Designing an antibody Fv against the BAZ1A bromodomain

The target is the bromodomain of human BAZ1A, whose residues appear without a prefix: GGVHELSAFEQLVVELVRHDDSWPFLKLVSKIQVPDYYDIIKKPIALNIIREKVNKCEYKLASEFIDDIELMFSNCFEYNPRNTSEAKAGTRLQAFFHIQAQKL

The starting Fv, numbered sequentially along its heavy (H:) and light (L:) chains, is: VH: QVQLQESGPGLVKPSQTLSLTCTVSGGSIDSGYSWHWIRQHPGKGLEWIGSIYYSGRTDYNPSLKSLVTISADTSKNQFSLKLSSVTAADTAVYYCARGPYTSDHYYMDVWGQGTTVTVSS VL: DIQMTQSPSSVSASVGDRVTITCKASQSISSYVAWYQQKPGKAPEPLIYWASYLYSGVPSRFSGSGSGTDFTLTISSLQPEDFATYYCQQANSFPLTFGQGTKLEIK

Computed backbone of the complex, before any changes:
């Protein structure tokens, strides 16, 4: 807990956003552009929302932060077939995340 | 920390249905993870039984597919295994486990303590 | 189904020894191998994912390597708490399958 833990969450989110494969995850999927998305994905989340939650100190435990990021990837894999650019980007970014999360 | 705990009867008669429950604490079952059942036969290795995802989708070991059902109850933060028509070959230690949900690789990062099930007359 | 074959089935070693356990997949699984440690009467515990990455809290004396079909787990300097059975698992495709285990015993 405390200031050091929140700084670690922020640093990790910044590294995820900077990664080349972050593009499917930067903001929530548009309902207008992808009308069926919210029929399938019940708990939408994206990096901009996670970053805001870090900024507002909404994560009390590292596990809560990790769970939101894992949910973000799981939504991608649930909605997108494995051969899509989105699923491939998700696989690579999730692997990067698992390495970075060891620092928490 | 997420913890998993199996519960259910330790003794089941042949031809009956084995029913086990995994209770999740320190986390939520509808978090974006995969939830697994694995068993370990006496003196043998580990066998994956099947998985249920946060979305409710399931995958089962083909060797057990017609006999196994995995389900989740989010209100109780539990997922369950039912294995029908058991025989002595189903005697094992049964584990529940969690892993990240992915598109192409599946690891178990948290395991329950295990529960011993004996199938005997 | 992808069969995972471990060698050796058992190994007897002393504290301080370097121990290597191998796991061979019946077909290529890229680097999608996990390793688990199981002590008597206990559940398996995760050690390594993606062939070579240690889970948080796993001592650095453990290492993994390999890709394709041939994988190794190495303990660089055996400690008393490392006497256990070790399992590899292919994580590439369903059904998920495990090696038969390698029992590491005190010499």
């Amino acid at each position: 807990g405390g200031v050091h833990e929140l700084s670690a969450f922020e640093q990790l989110v910044v590294e995820l956003v900077r990664h080349d494969d972050s593009w499917p995850f930067l903001k929530l999927v548009s309902k207008i552009q992808v009308p069926d998305y919210y029929d399938i994905i019940k708990k939408p989340i994206a990096l901009n929302i996670i970053r805001e939650k870090v900024n507002k100190c909404e994560y009390k435990l590292a596990s809560e932060f990790i769970d939101d990021i894992e949910l973000m990837f799981s939504n991608c894999f649930e909605y997108n077939p494995r051969n899509t650019s989105e699923a491939k980007a998700g696989t690579r970014l999730q692997a990067f995340f698992h390495i970075q999360a060891q620092k928490l | 920390q997420v913890q998993l705990q199996e519960s259910g009867p330790g003794l089941v008669k042949p031809s009956q249905t084995l029913s086990l429950t995994c209770t999740v604490s320190g986390g939520s079952i509808d978090s974006g993870y995969s939830w697994h059942w694995i068993r370990q036969h006496p003196g043998k290795g580990l066998e994956w039984i099947g998985s249920i995802y946060y979305s409710g989708r399931t995958d089962y070991n083909p060797s057990l597919k017609s006999l196994v059902t995995i389900s989740a109850d989010t209100s109780k933060n539990q997922f369950s295994l039912k294995l029908s028509s058991v025989t002595a070959a189903d005697t094992a230690v049964y584990y529940c486990a969690r892993g990240p949900y992915t598109s192409d690789h599946y690891y178990m990062d948290v395991w329950g303590q295990g529960t011993t099930v004996t199938v005997s007359s | 189904d992808i069969q995972m074959t471990q060698s050796p089935s058992s190994v007897s070693a002393s504290v301080g020894d370097r121990v290597t356990i191998t796991c061979k997949a019946s077909q290529s699984i890229s680097s999608y191998v996990a390793w688990y440690q199981q002590k008597p009467g206990k559940a398996p515990e995760p050690l390594i994912y993606w062939a070579s990455y240690l889970y948080s809290g796993v001592p650095s004396r453990f290492s993994g390597s390999g890709s394709g079909t041939d994988f190794t787990l190495t303990i660089s300097s055996l400690q008393p708490e490392d006497f256990a059975t070790y399992y590899c698992q292919q994580a590439n495709s369903f059904p998920l399958t495990f090696g038969q285990g390698t029992k590491l015993e005190i010499k």

Every structure and binding effect described here is computed rather than measured.

What happens in trial 1, when H:Ser31→Tyr replaces a CDR-H1 serine that only grazes Asp67?

Result: Predicted binding is improved, and the substitution is kept. The tyrosine lies against Asp67, Asp68 and Leu71 and hydrogen-bonds to Asp68. It probably suits this helix because its ring can cover the leucine while its hydroxyl reaches an acid, which the short, polar serine cannot do.

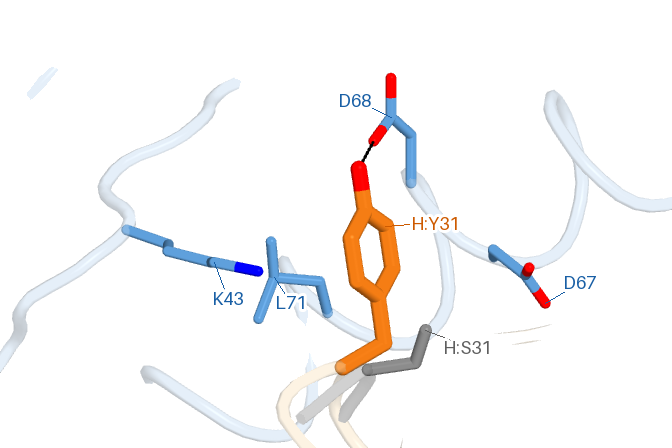
H:Ser31→Tyr beside Lys43, Asp67, Asp68 and Leu71, with the old side chain gray, the new one orange and target residues blue. Here and below, any dashes link polar atoms that lie close in one sampled model; some don't hold up in repeat predictions, and the text doesn't count them.

Trial 2 combines H:Tyr31→Ala, H:Ser34→Tyr and L:Trp50→Ala. Besides the new tyrosine, it replaces a serine with no lasting target contact and a CDR-L2 tryptophan resting on Ala95. What follows?

Result: Predicted binding is essentially unchanged, and the best design so far stands. H:Ala31 touches only Asp67, and neither H:Tyr34 nor L:Ala50 engages the target. H:Gly32 and H:Tyr54 lose contacts with Ser74, but H:Tyr53 gains a hydrogen bond to it, and H:Asp30 adds contacts with Lys43. These adjustments may compensate for the missing rings.

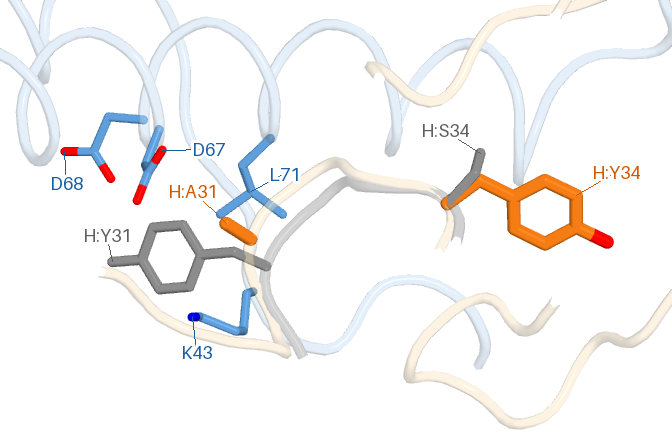
H:Tyr31→Ala and H:Ser34→Tyr, shown with Lys43, Asp67, Asp68 and Leu71.

In CDR-H2, H:Ser55 sits against Glu78 and hydrogen-bonds to it. How does trial 3, H:Ser55→Asn, fare?

Result: There is a large predicted loss, so the serine stays. Asparagine keeps both interactions, but H:Tyr54 no longer rests on Leu71 and Glu78, and H:Arg57 loses its salt bridge to Glu78. The longer side chain seems to unsettle its neighbors, at a cost that new contacts elsewhere with Lys43, Phe77 and Arg82 do not repay.

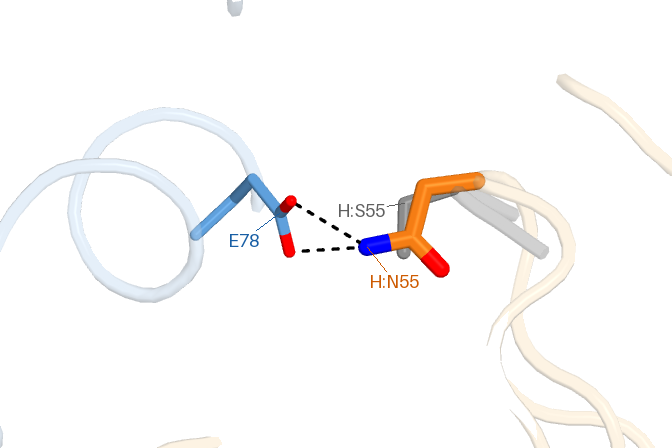
H:Ser55→Asn beside Glu78.

Trial 4 makes H:Tyr31→Ser, H:His105→Tyr and L:Trp50→Ser. The outgoing tyrosine touches Asp67, Asp68 and Leu71, the CDR-H3 histidine brushes Thr91, and the tryptophan covers Ala95. Which way does the prediction go?

Result: Predicted affinity decreases sharply, and nothing is kept. H:Ser31 retains only Asp67, L:Ser50 loses Ala95, and H:Tyr105 merely skims Thr91, Gln94, Ala95 and His98. H:Tyr54 also slips off Glu78. Undoing trial 1 plausibly contributes, but alanine is tolerated there in trial 2, so the bulkier H:Tyr105 may share the responsibility.

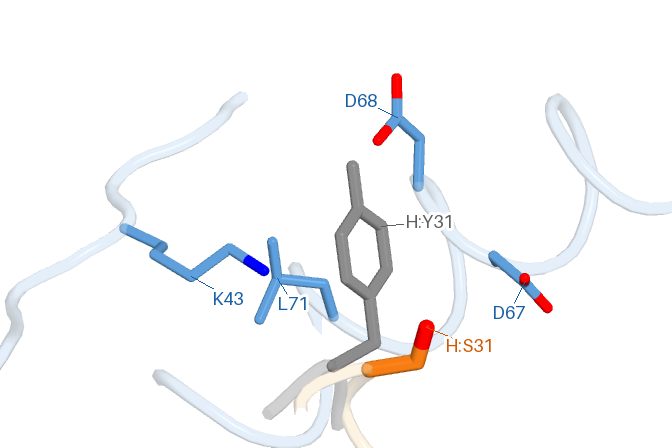
H:Tyr31→Ser beside Lys43, Asp67, Asp68 and Leu71.

What of trial 5, with H:Ser34→Thr, H:Asp59→Ser and L:Trp50→Ser? Among the old residues, only the tryptophan has a persistent target contact, with Ala95.

Result: The combination is computed to be slightly favorable and becomes the best design so far. None of the new residues holds on to the target, so the contacts do not explain the gain. The tryptophan, at least, appears dispensable.

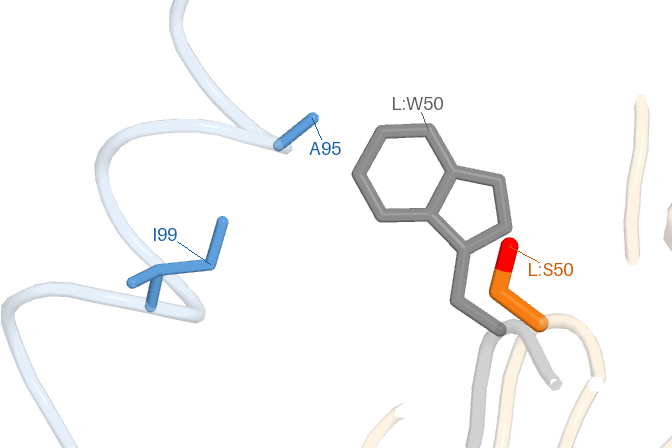
L:Trp50→Ser, shown with Ala95 and Ile99.

Trial 6 brings H:Gly26→Asn, H:Thr102→Ser and H:Asp104→Tyr. The glycine stays clear of the target, while in CDR-H3 the threonine lightly touches Phe77 and Gln94 and the aspartate grazes Arg82. What is the effect?

Result: Predicted binding is greatly reduced, and the set is dropped. The Fv can no longer be placed reliably on the target, so no new contacts can be trusted. Altered loop shapes are one possible cause, but no single substitution can be blamed.

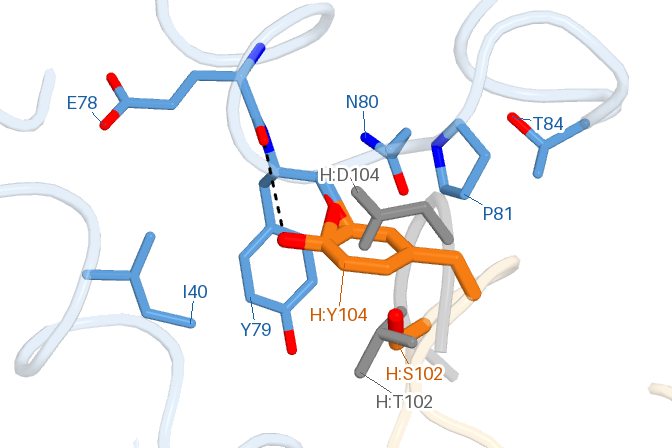
H:Asp104→Tyr and H:Thr102→Ser, with the old binder overlaid on the new pose near Glu78, Tyr79, Asn80 and Pro81.

In trial 7, H:Ser59→Asp and L:Val33→Leu change two residues outside the contact surface. How does the design respond?

Result: Predicted affinity stays about level, and neither is adopted. The new side chains also make no stable target contact, which suggests that these positions have some latitude.

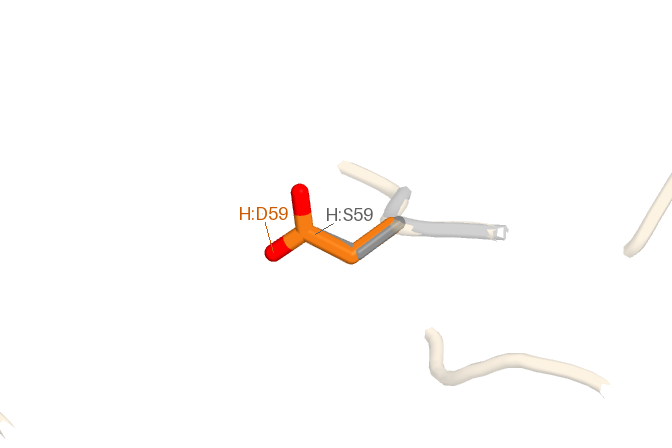
H:Ser59→Asp, with no target residue near enough to draw.

Trial 8 rewrites part of CDR-H1 with H:Asp30→Tyr, H:Tyr31→Lys and H:Gly32→Lys. The aspartate forms a salt bridge with Lys43, the tyrosine contacts Lys43, Asp67, Asp68 and Leu71, and the glycine brushes Glu70, Leu71 and Ser74. What would you expect?

Result: The change is computed to be strongly unfavorable and is discarded. No dependable binding pose emerges. Plausibly, it is costly to remove the salt bridge, bring positive charges near Lys43 and crowd the glycine's space, though these effects cannot be separated.

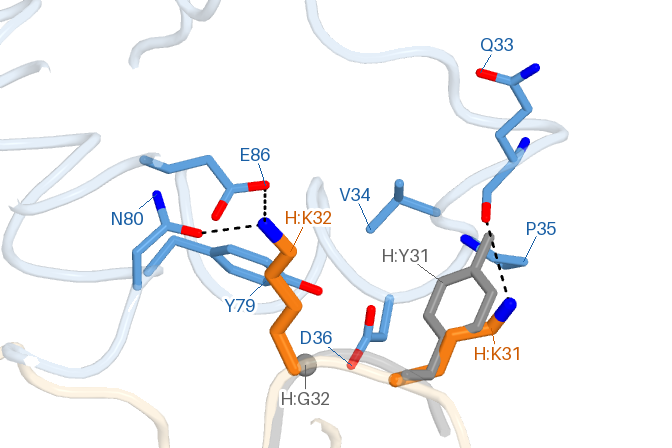
H:Tyr31→Lys and H:Gly32→Lys, with the old binder overlaid on the new pose near Gln33, Val34, Pro35 and Asp36.

Where does trial 9 lead, pairing H:Ile29→Val with H:Ser59→Asp at two positions that lack regular target contact?

Result: A predicted loss is probable, though not certain, and the best design so far is retained. Neither new residue engages the target, so contacts offer no explanation. Since H:Asp59 is tolerated in trial 7, the smaller valine may be supporting CDR-H1 less well.

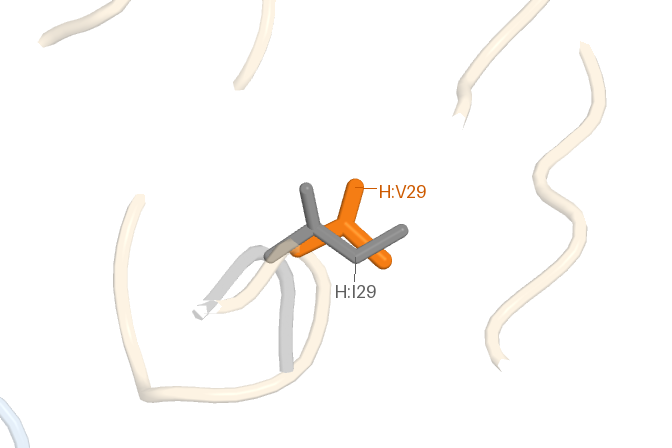
H:Ile29→Val, with no target residue close enough to show.

Trial 10 joins H:Ser59→Glu, H:Ser103→Gly, H:His105→Asn and L:Ser31→Asp. Of these positions, only H:Ser103 is consistently at the interface, lying against Phe77 and hydrogen-bonding to Thr91. What comes of it?

Result: Predicted affinity increases, and all four are carried forward. H:Gly103 trades the serine's contacts for a backbone hydrogen bond to Arg82, while the other three remain unengaged. H:Thr102 settles against Gln94, H:Tyr107 hydrogen-bonds to His98, and Gln102 bonds to the L:Ser56 backbone instead of L:Tyr49 and L:Leu54. Glycine may let CDR-H3 seat differently, but the credit belongs to the group.

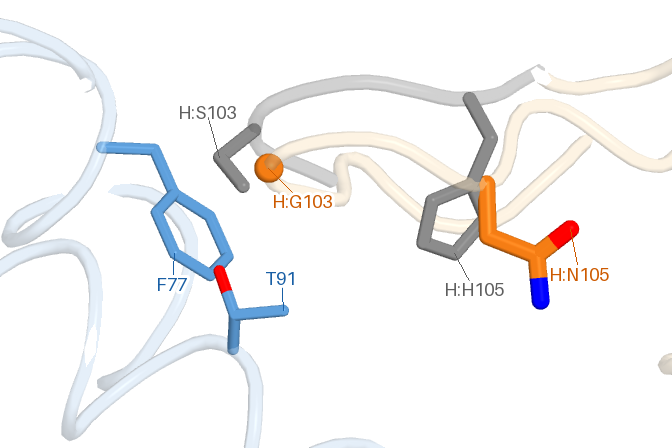
H:Ser103→Gly and H:His105→Asn, shown with Phe77 and Thr91.

What do H:Gly27→His and L:Ser50→Tyr do in trial 11, replacing two small residues that have no lasting target contact?

Result: The pair gives a predicted gain and is kept. H:His27 rests against Asp67 and hydrogen-bonds to it, while L:Tyr50 covers Ala95 and His98 and hydrogen-bonds to the latter. Among other shifts, H:Tyr31 leaves Asp67, H:Tyr101 bonds to the Phe77 backbone and H:Tyr107 leans on His98. Polar rings may help by extending the contact surface, though this trial cannot say which matters.

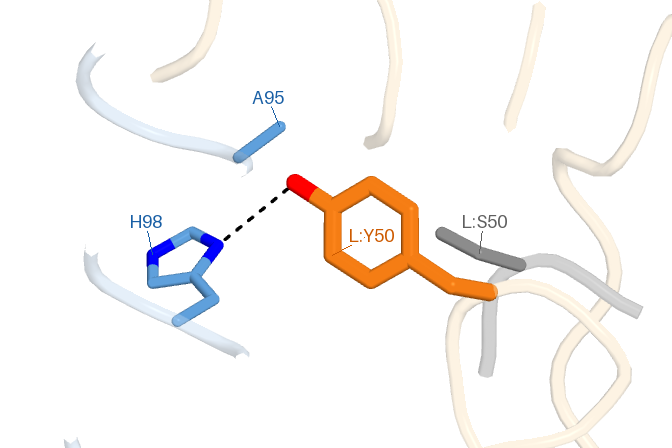
L:Ser50→Tyr beside Ala95 and His98.

Trial 12 makes L:Tyr32→His and L:Tyr50→Ser. The first tyrosine is off the interface, and the second has just acquired Ala95 and His98. How does this compare?

Result: Predicted binding is about the same, and both tyrosines stay. Neither replacement contacts the target steadily. H:Tyr107 stops leaning on His98 and L:Tyr53 on Gln102, while H:Tyr31 regains Asp67 and L:Tyr49 bonds to Gln102. The L:Tyr50 contacts thus seem to add little, which points toward H:His27 in trial 11.

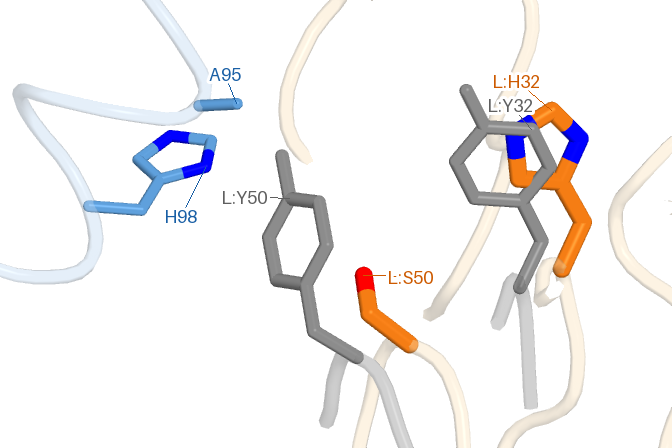
L:Tyr50→Ser and L:Tyr32→His, shown with Ala95 and His98.

Trial 13 introduces H:Tyr54→Arg, H:Thr102→Trp and L:Tyr53→His. H:Tyr54 lies across Leu71, Ser74 and Glu78 and hydrogen-bonds to Ser74 and Asn75, H:Thr102 meets Gln94, and L:Tyr53 rests on Ile99 and Gln102. What is the outcome?

Result: Predicted affinity decreases steeply, and none is adopted. The complex has no trustworthy arrangement from which to read contacts. Arginine may be a poor stand-in for a flat ring, tryptophan may crowd CDR-H3, or histidine may cover Ile99 less well.

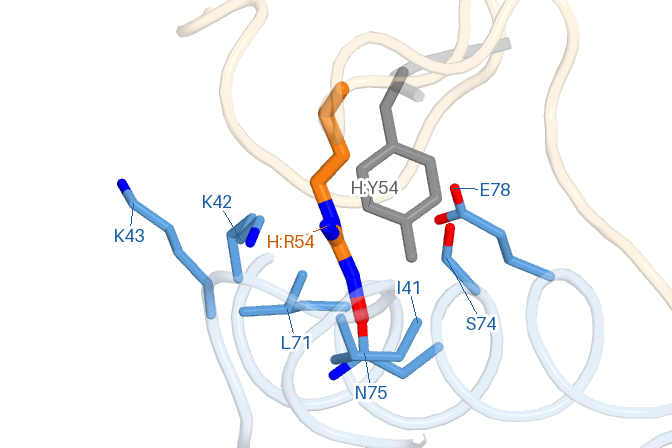
H:Tyr54→Arg, shown with Leu71, Ser74, Asn75 and Glu78.

In trial 14, what does L:Tyr32→His do alone, at a CDR-L1 position with no sustained target contact?

Result: It is computed to be roughly neutral and is not kept. The histidine also stays off the target, and H:Tyr101 loses its bond to the Phe77 backbone. It therefore seems unlikely that this substitution masks a cost of L:Tyr50→Ser in trial 12.

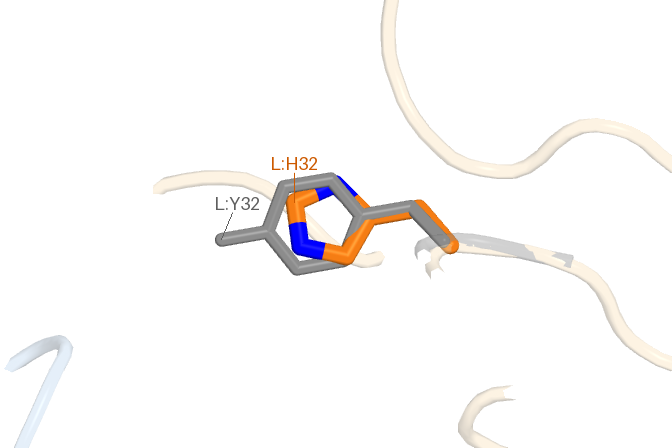
L:Tyr32→His, with no target residue within drawing range.

The best design overall comes from trial 11, with predicted binding greatly improved over the start. It carries H:Gly27→His, H:Ser31→Tyr, H:Ser34→Thr, H:Asp59→Glu, H:Ser103→Gly, H:His105→Asn, L:Ser31→Asp and L:Trp50→Tyr, and its interface is modelled with confidence.

Its sequence is: VH: QVQLQESGPGLVKPSQTLSLTCTVSGHSIDYGYTWHWIRQHPGKGLEWIGSIYYSGRTEYNPSLKSLVTISADTSKNQFSLKLSSVTAADTAVYYCARGPYTGDNYYMDVWGQGTTVTVSS VL: DIQMTQSPSSVSASVGDRVTITCKASQSISDYVAWYQQKPGKAPEPLIYYASYLYSGVPSRFSGSGSGTDFTLTISSLQPEDFATYYCQQANSFPLTFGQGTKLEIK

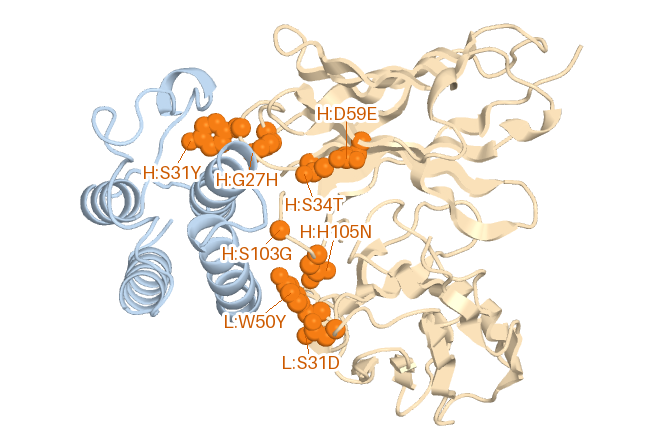
The whole final complex, with the target pale blue, the binder pale orange and side chains that differ from the start as orange spheres.

What, then, does this target want? The predictions favor rings that can both lie on its helices and form hydrogen bonds. Around Asp67, Asp68 and Leu71, these are H:His27, H:Tyr31 and H:Tyr33, with acidic H:Asp30 pairing with Lys43. Tyrosine is preferred to serine at H:31, although alanine is tolerated in one combination. From Ser74 to Glu78, H:Tyr54 and H:Tyr101 carry the interface, supported by a small H:Ser55 and a positive H:Arg57. Around His98, Ile99 and Gln102, the contacts come mainly from H:Pro100, H:Tyr107, L:Tyr49 and L:Tyr53, while L:50 accepts large or small residues.

The predictions disfavor asparagine at H:55, even though it keeps the local hydrogen bond. On the less specific evidence of combined substitutions, they also argue against putting lysines at H:31 and H:32 while removing H:Asp30, replacing H:Tyr54, and adding bulky rings at H:102, H:104 or H:105.